Sequence changes in a minibinder against a 4-oxalocrotonate tautomerase-like protein

The starting design is a 91-residue minibinder that lays its first strand alongside a strand of the target, a 4-oxalocrotonate tautomerase-like domain-containing protein from Alphaproteobacteria. All structures and binding outcomes described here come from computation, not measurement.

Target sequence: MLMKLGAAPVRVRSPGNPWEEKTMPIVTVAIPEGVYTRAQKDTLIGELTDAIVRVGGEKQRAITRVMIQDYPEGNWGSGGKTFVRTPPAGGD

Starting design: SPDDFGMRLTIAIEFSEDDGRRRVTQSFFVENTRTGREAVRSTSDPAELRRLLAEVFVEAGRPSDAERRLVEALYQVALRMFRMAEEALAQ

In silico complex, binder last:
Amino acid sequence: MLMKLGAAPVRVRSPGNPWEEKTMPIVTVAIPEGVYTRAQKDTLIGELTDAIVRVGGEKQRAITRVMIQDYPEGNWGSGGKTFVRTPPAGGD
Amino acid sequence: SPDDFGMRLTIAIEFSEDDGRRRVTQSFFVENTRTGREAVRSTSDPAELRRLLAEVFVEAGRPSDAERRLVEALYQVALRMFRMAEEALAQ
Repeated sequence: MLMKLGAAPVRVRSPGNPWEEKTMPIVTVAIPEGVYTRAQKDTLIGELTDAIVRVGGEKQRAITRVMIQDYPEGNWGSGGKTFVRTPPAGGD
Repeated sequence: SPDDFGMRLTIAIEFSEDDGRRRVTQSFFVENTRTGREAVRSTSDPAELRRLLAEVFVEAGRPSDAERRLVEALYQVALRMFRMAEEALAQ
């Protein structure tokens, strides 16, 4: 029942733009500032890359991109409202 | 499949508060650029990720060994990210 069954031609991949990097593996990670240490970020990048290479083959390693974006308090929103952690001094 | 593998994956982790309780939510955008299959999900249940990845990277019916390994590997990474975020939130 999925609309993704491919019976309809409207799901044609966009073939014509060779400078687009649509086929290269790209991972973007957006996480709150302070969740990961530098070492943990290095490990995460390696693990995501390894998972992709395991399926796509070793040639994929050089073209796999992983980007980690830390966001500070106030730089993330949902439903038009800014996400903030509960202040630690909510009742000093 | 292995020679033309392509993927776009976004994992966004956010902290939220619901009724005084803090929790972690993950938002996923996943696209298999070889097949054009894609899915979007926001969830506080990491087990949902397994289903989402299977929808995108596993052909209907029986998954290949390579497809199963991809789904499992990405899920394990995302699960670790979720747990690390929970630990950070608990501080």

Binder M7, L9, I11 and I13 form backbone hydrogen bonds with target I26, T28 and A30. At one end of this pairing, binder F5 rests against target P25, I52, V55 and G56; at the other, binder F15 meets target P32, V35, F83 and R85. The binder's second helix lies against the target through L70, A73, V77, M81, M84 and A88, while its R80 forms a salt bridge with target E47. Each variant is made from, and compared with, the best design so far, called the parent sequence.

1. R69H leaves predicted binding about the same. In the binder's second helix, the arginine only grazes target R54, whereas histidine lies against it and forms a hydrogen bond. A mostly neutral ring is a reasonable neighbor for a positive charge, but binder E14 loses its hydrogen bond to target W76, which may offset any gain. The change is not kept.

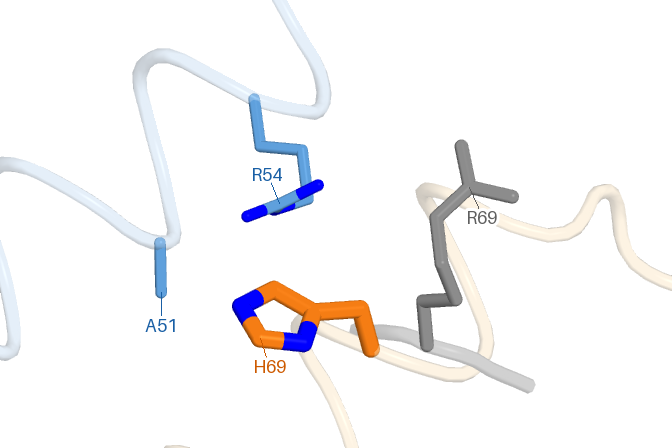
Binder R69H beside target A51 and R54, with the old side chain in gray, the new one in orange and target residues in blue. Dashes in these pictures mark polar contacts in a single prediction; a bond that most other predictions lack is treated as absent in the text.

2. With P2A, the modelled interaction is essentially unchanged. The proline, in the binder's N-terminal loop, skims target V55, G56 and Q60. Alanine settles against target G56 and K59 and makes a backbone hydrogen bond to Q60, yet these closer contacts bring no clear benefit, and proline stays.

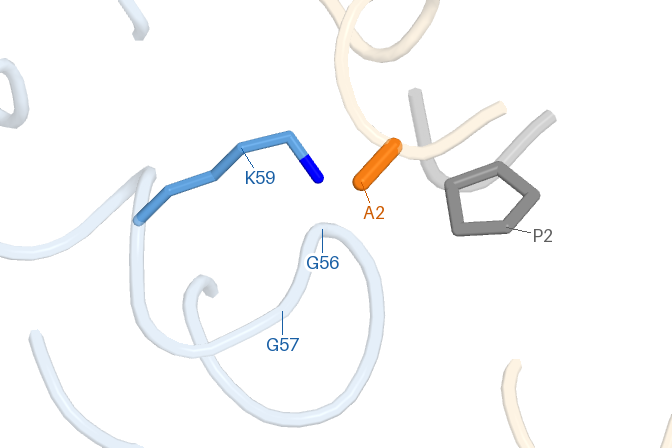
P2A near target G56, G57 and K59, with the old binder superposed on the new pose.

3. A66G is computed to be neutral. Alanine and glycine at this position in the second helix both just brush target V55, so the methyl group apparently contributes little. The parent sequence is retained.

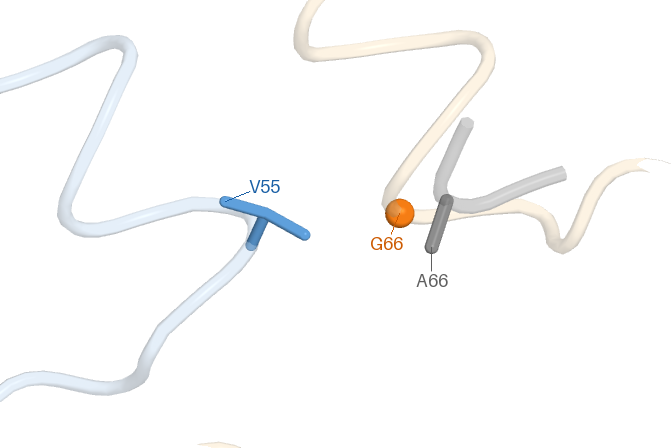
A66G beside target V55.

4. R8E+R22D+R37Q+Q91E is predicted to bind about as well as the parent sequence. In the binder's second strand, R22 sits near the like charge of target R85; aspartate instead contacts target F83 and hydrogen-bonds to the T86 backbone. Binder E8, in the first strand, leans on target I26, terminal E91 grazes target R85 and P88, and Q37 makes no lasting contact. The pose shifts, bringing binder T10 against target T28 and binder L89 against target R85, but binder F5 loses its backbone hydrogen bond to target Q60. None of the changes is kept.

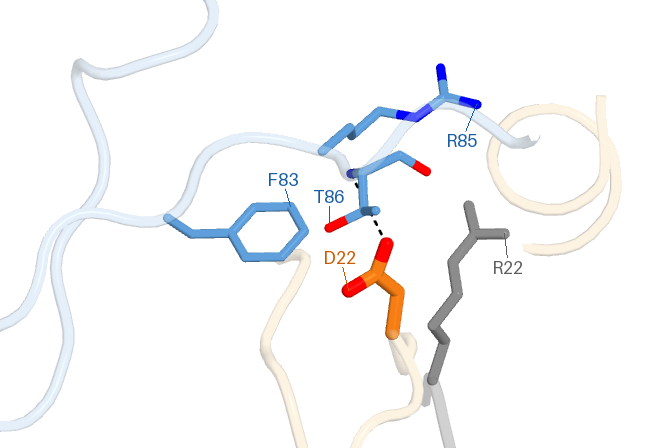
R22D with target F83, R85 and T86.

5. G36K makes no real difference to predicted binding. Neither residue at this position in the binder's third strand engages the target consistently, so the added charge has no evident partner. Glycine stays.

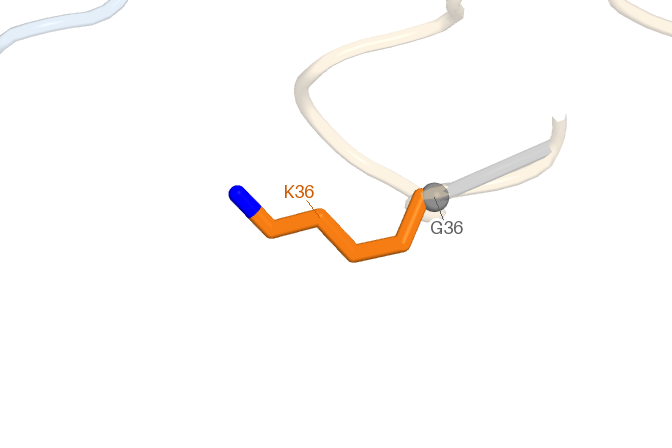
G36K, with no target residue near enough to show.

6. For A12M, the modelled interaction holds level. The first-strand alanine touches target W76, and the longer methionine also reaches target A30 and Y71, suitable company for a flexible nonpolar chain. Binder E31 and E38 gain salt bridges to target R13 and R11, respectively, while binder E14 loses its hydrogen bond to target W76. There is room for a larger residue but no clear advantage, and it is not adopted.

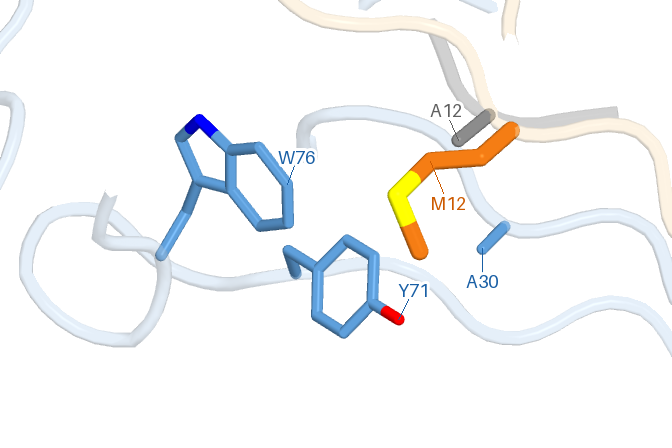
A12M among target A30, Y71 and W76.

7. P2M+T35A+R69L+L70I is predicted to bind far worse and is discarded. The variant cannot be placed reliably on the target, so its contacts are unknown. Of the original binder residues, L70 in the second helix rests on target V55, while R69 and the loop residues P2 and T35 make little or no contact. Isoleucine branches near the backbone and might fit the helix less well than leucine, but no single change can be blamed.

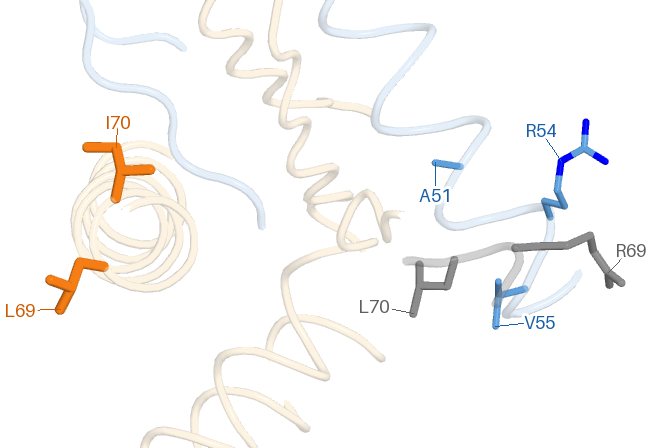
L70I and R69L near target A51, R54 and V55, with the variant superposed on the earlier design's pose.

8. Q26E is computed to be favorable and becomes the new parent sequence. Neither glutamine nor glutamate at this position in the binder's second strand has a persistent contact with the target. The contacts do not explain the gain; an indirect effect of the charge on the binder's own sheet is one possibility.

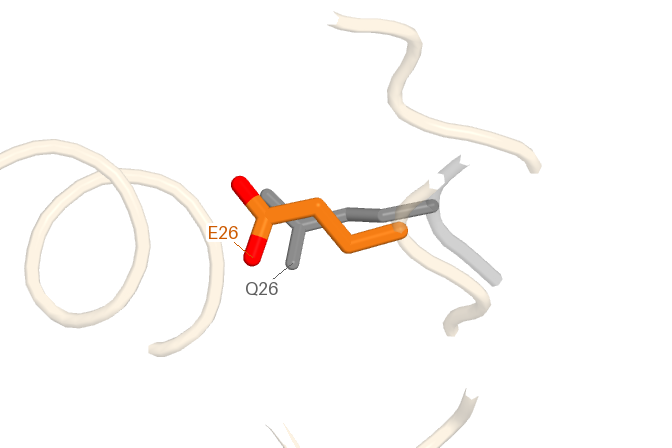
Q26E, with no target residue within drawing range.

9. With M7I+I13T+F15N+A88L, the modelled interaction gets much weaker, and the variant is dropped. No dependable binding arrangement emerges. In the parent sequence, first-strand M7 contacts target I52, binder I13 lies against target I31 and P32, and binder F15 covers target P32, V35, F83 and R85. Putting polar threonine and asparagine on this largely nonpolar patch is a plausible cause. Leucine could also crowd target V35, which the helical A88 already touches, and these effects cannot be separated.

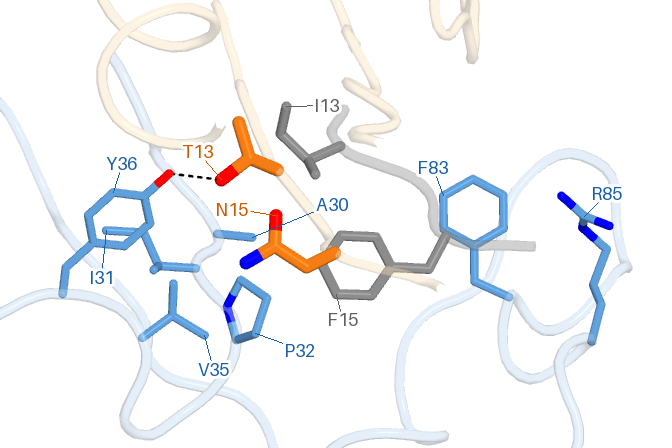
I13T and F15N with target A30, I31, P32, V35, Y36, F83 and R85.

10. I13V is predicted to bind worse, so isoleucine stays. Valine preserves the first strand's backbone hydrogen bonds to target A30 and Y71 and still touches target I31 and P32. Being one carbon smaller, it may fill the space less snugly, though the contacts themselves show no loss.

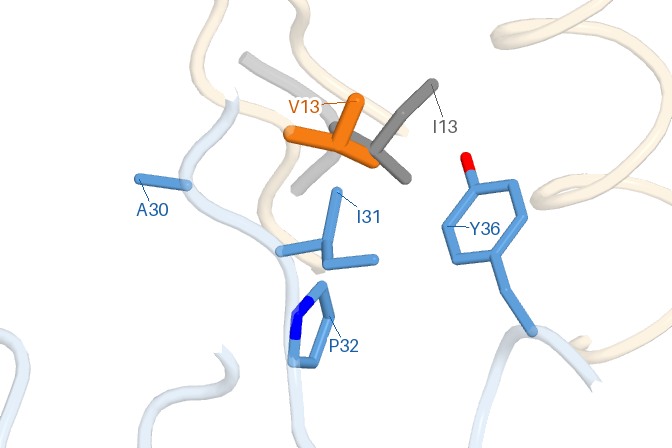
I13V beside target A30, I31, P32 and Y36.

11. R8K has no appreciable effect on the modelled interaction. Lysine keeps the positive charge on the binder's first strand and, like arginine here, only skims target I26. This conservative swap is not carried forward.

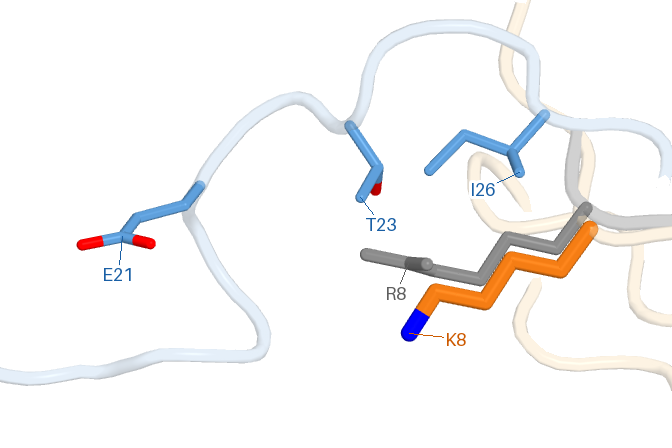
R8K near target E21, T23 and I26.

12. T33L is computed to be neither favorable nor unfavorable. In the current parent sequence, this loop threonine lightly touches target K22 and T23. Leucine rests against K22, whose hydrocarbon stem can suit a nonpolar neighbor. Binder F5 and V77 also pick up contacts with target P25 and E47, respectively, but without net benefit, and threonine remains.

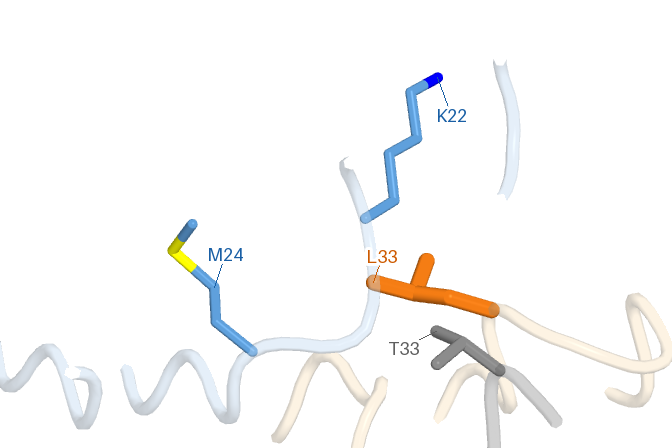
T33L beside target K22 and M24, with the old binder overlaid on the new pose.

13. T33W is predicted to bind much like the parent sequence. The bulky ring finds no stable partner in place of threonine's light contact. Elsewhere, binder V77 meets target E47, and binder R69 is no longer close to the like charge of target R54. Loop position 33 seems tolerant, and the change is set aside.

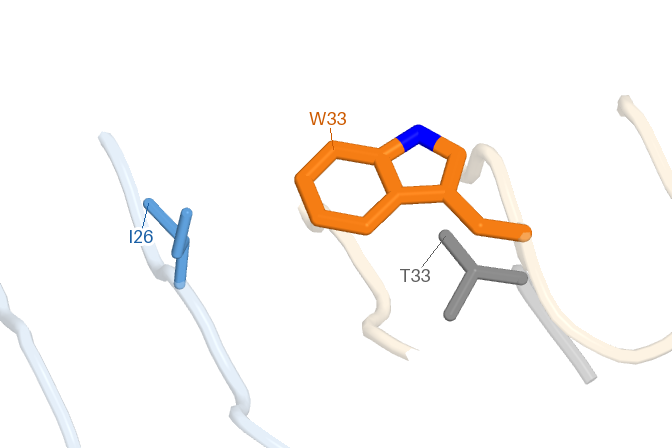
T33W near target I26, with the old binder overlaid on the new pose.

14. With M7L+I13V+E31R+R69H, the modelled interaction gets stronger, and all these changes enter the parent sequence. Binder L7 keeps the backbone pairing with target I26 but gives up methionine's contact with target I52. Binder V13 keeps isoleucine's contacts, and position 31 in the second strand stays clear of the target. Binder H69 lies against target R54 without arginine's like charge. Unchanged binder R8 now leans on target I26 and hydrogen-bonds to the backbone of target E21 and M24, while binder F5 loses its backbone hydrogen bond to target Q60. Alone, I13V is computed to be unfavorable and R69H, on the starting design, neutral, so the gain may come from the other changes or from the combination.

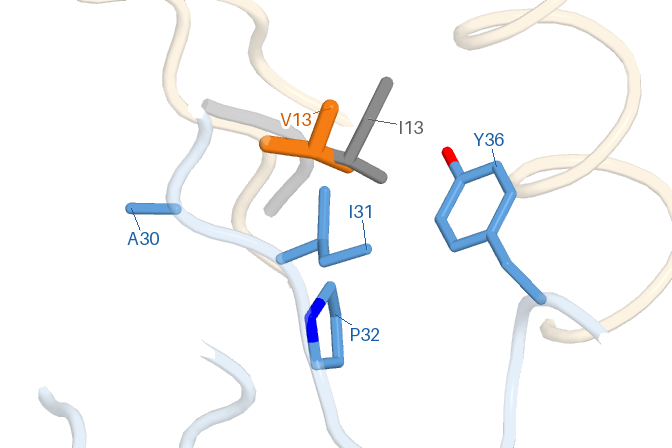
I13V with target A30, I31, P32 and Y36.

15. L7M+I11V+M84I+L89K is computed to be unfavorable and is not kept. In the binder's first strand, methionine regains its contact with target I52, and V11 maintains the pairing with target T28 and A30. In the second helix, I84 still meets target Y36 and Q40, but K89 lacks leucine's light touch on target R85. Binder R8 also loses its hydrogen bond to the target E21 backbone. Looser side-chain fit or a positive charge near target R85 could contribute, but neither is isolated.

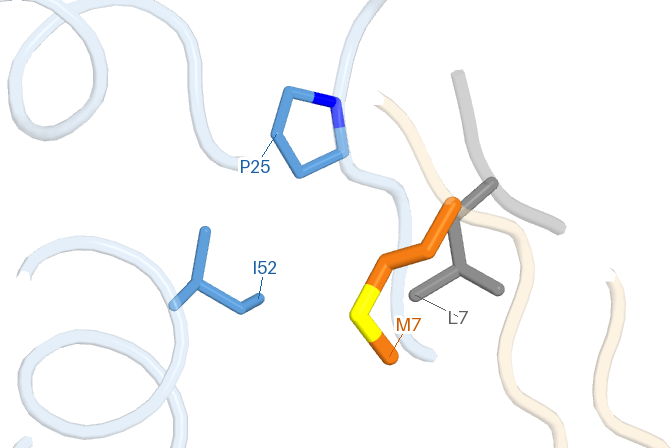
L7M beside target P25 and I52.

16. Predicted binding stays about level with F5L. The loop phenylalanine spans target P25, I52 and V55; leucine retains only I52 of these and makes a backbone hydrogen bond to target Q60. Binder L7 now reaches target I52 and binder M81 reaches target V29. Against that, binder D3 loses its salt bridge to target K59, and binder R8 and T33 lose hydrogen bonds to the backbone of target E21 and K22, respectively. The exchanges seem to balance, and phenylalanine stays.

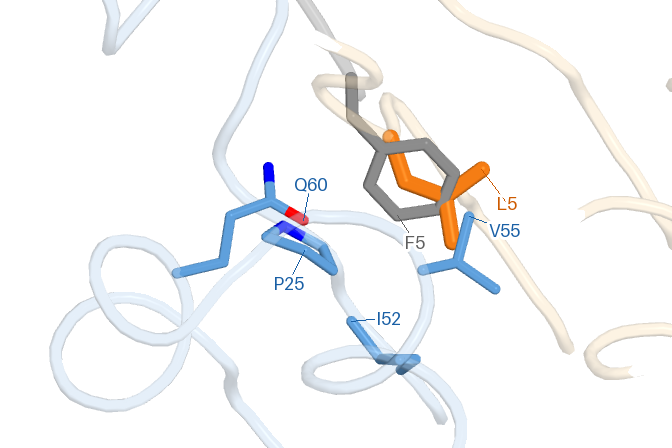
F5L among target P25, I52, V55 and Q60.

17. P63I makes the modelled interaction weaker and is dropped. Neither residue in this binder loop holds a contact with the target, and binder L70 even gains one with target I52, so the contacts do not account for the loss. Proline's rigidity may help shape the loop leading into the second helix.

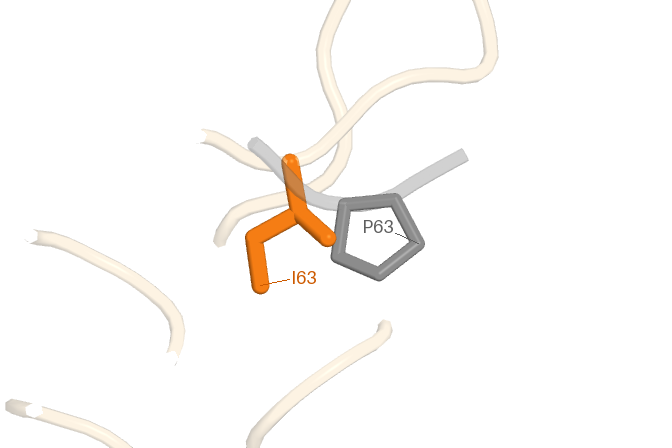
P63I, with the old binder superposed on the new pose and no target residue close enough to show.

18. V30A is computed to be neutral. This second-strand position has no regular target contact with either side chain. Binder R8 loses its hydrogen bond to the target E21 backbone at no evident cost, and the parent sequence is retained.

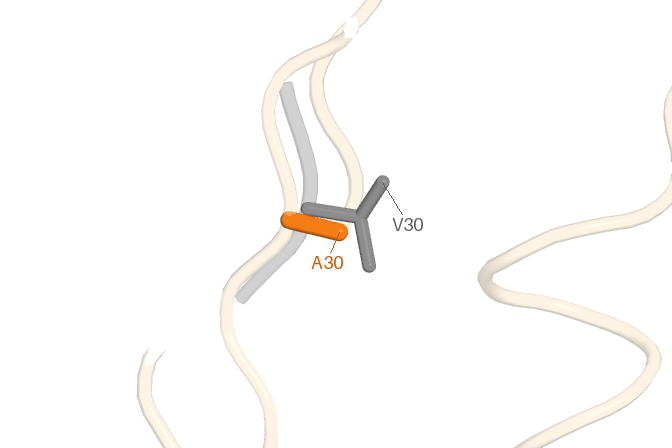
V30A, with no target residue near enough to draw.

The best design overall is variant 14, carrying M7L+I13V+Q26E+E31R+R69H relative to the start. It is predicted to bind far better than the starting design, and its interface is modelled with confidence.

Final design: SPDDFGLRLTIAVEFSEDDGRRRVTESFFVRNTRTGREAVRSTSDPAELRRLLAEVFVEAGRPSDAERHLVEALYQVALRMFRMAEEALAQ

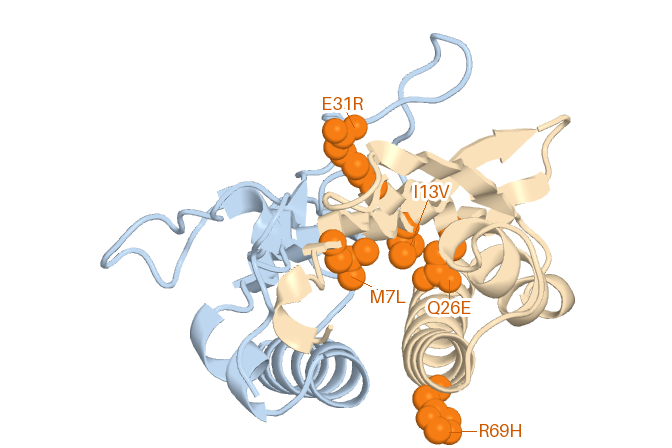
The whole final complex, with the target in pale blue, the binder in pale orange and side chains that differ from the start as orange spheres.

For this target, the predictions favor a binder strand whose positions 7, 9, 11 and 13 pair with the backbone of target I26, T28 and A30, flanked by nonpolar side chains. Binder position 5 takes phenylalanine or leucine against target I52. At the other end, a branched nonpolar residue at binder position 13 meets target I31 and P32, and phenylalanine at 15 covers the patch around target V35 and F83. Isoleucine at 13 is preferred in the direct comparison, although valine serves in the final combination.

The favored designs also present a mostly nonpolar helix face: binder L70 and A73 at target A51 and V55, V77 at target E47 and L48, and M81, M84 and A88 around target V35, Y36, Q40 and L44. At the edges, binder R80 and D3 complement the charges of target E47 and K59, and binder H69 lies against target R54. Many of these positions are never varied alone, so their roles are inferred from contacts.

Away from the interface, the predictions favor glutamate at binder position 26 and proline at 63. They argue against combinations that make binder positions 13 and 15 polar, and suggest caution with combinations that alter L70, or I11 and M84. Simply adding contacts at binder positions 2, 12 or 33 brings no predicted gain.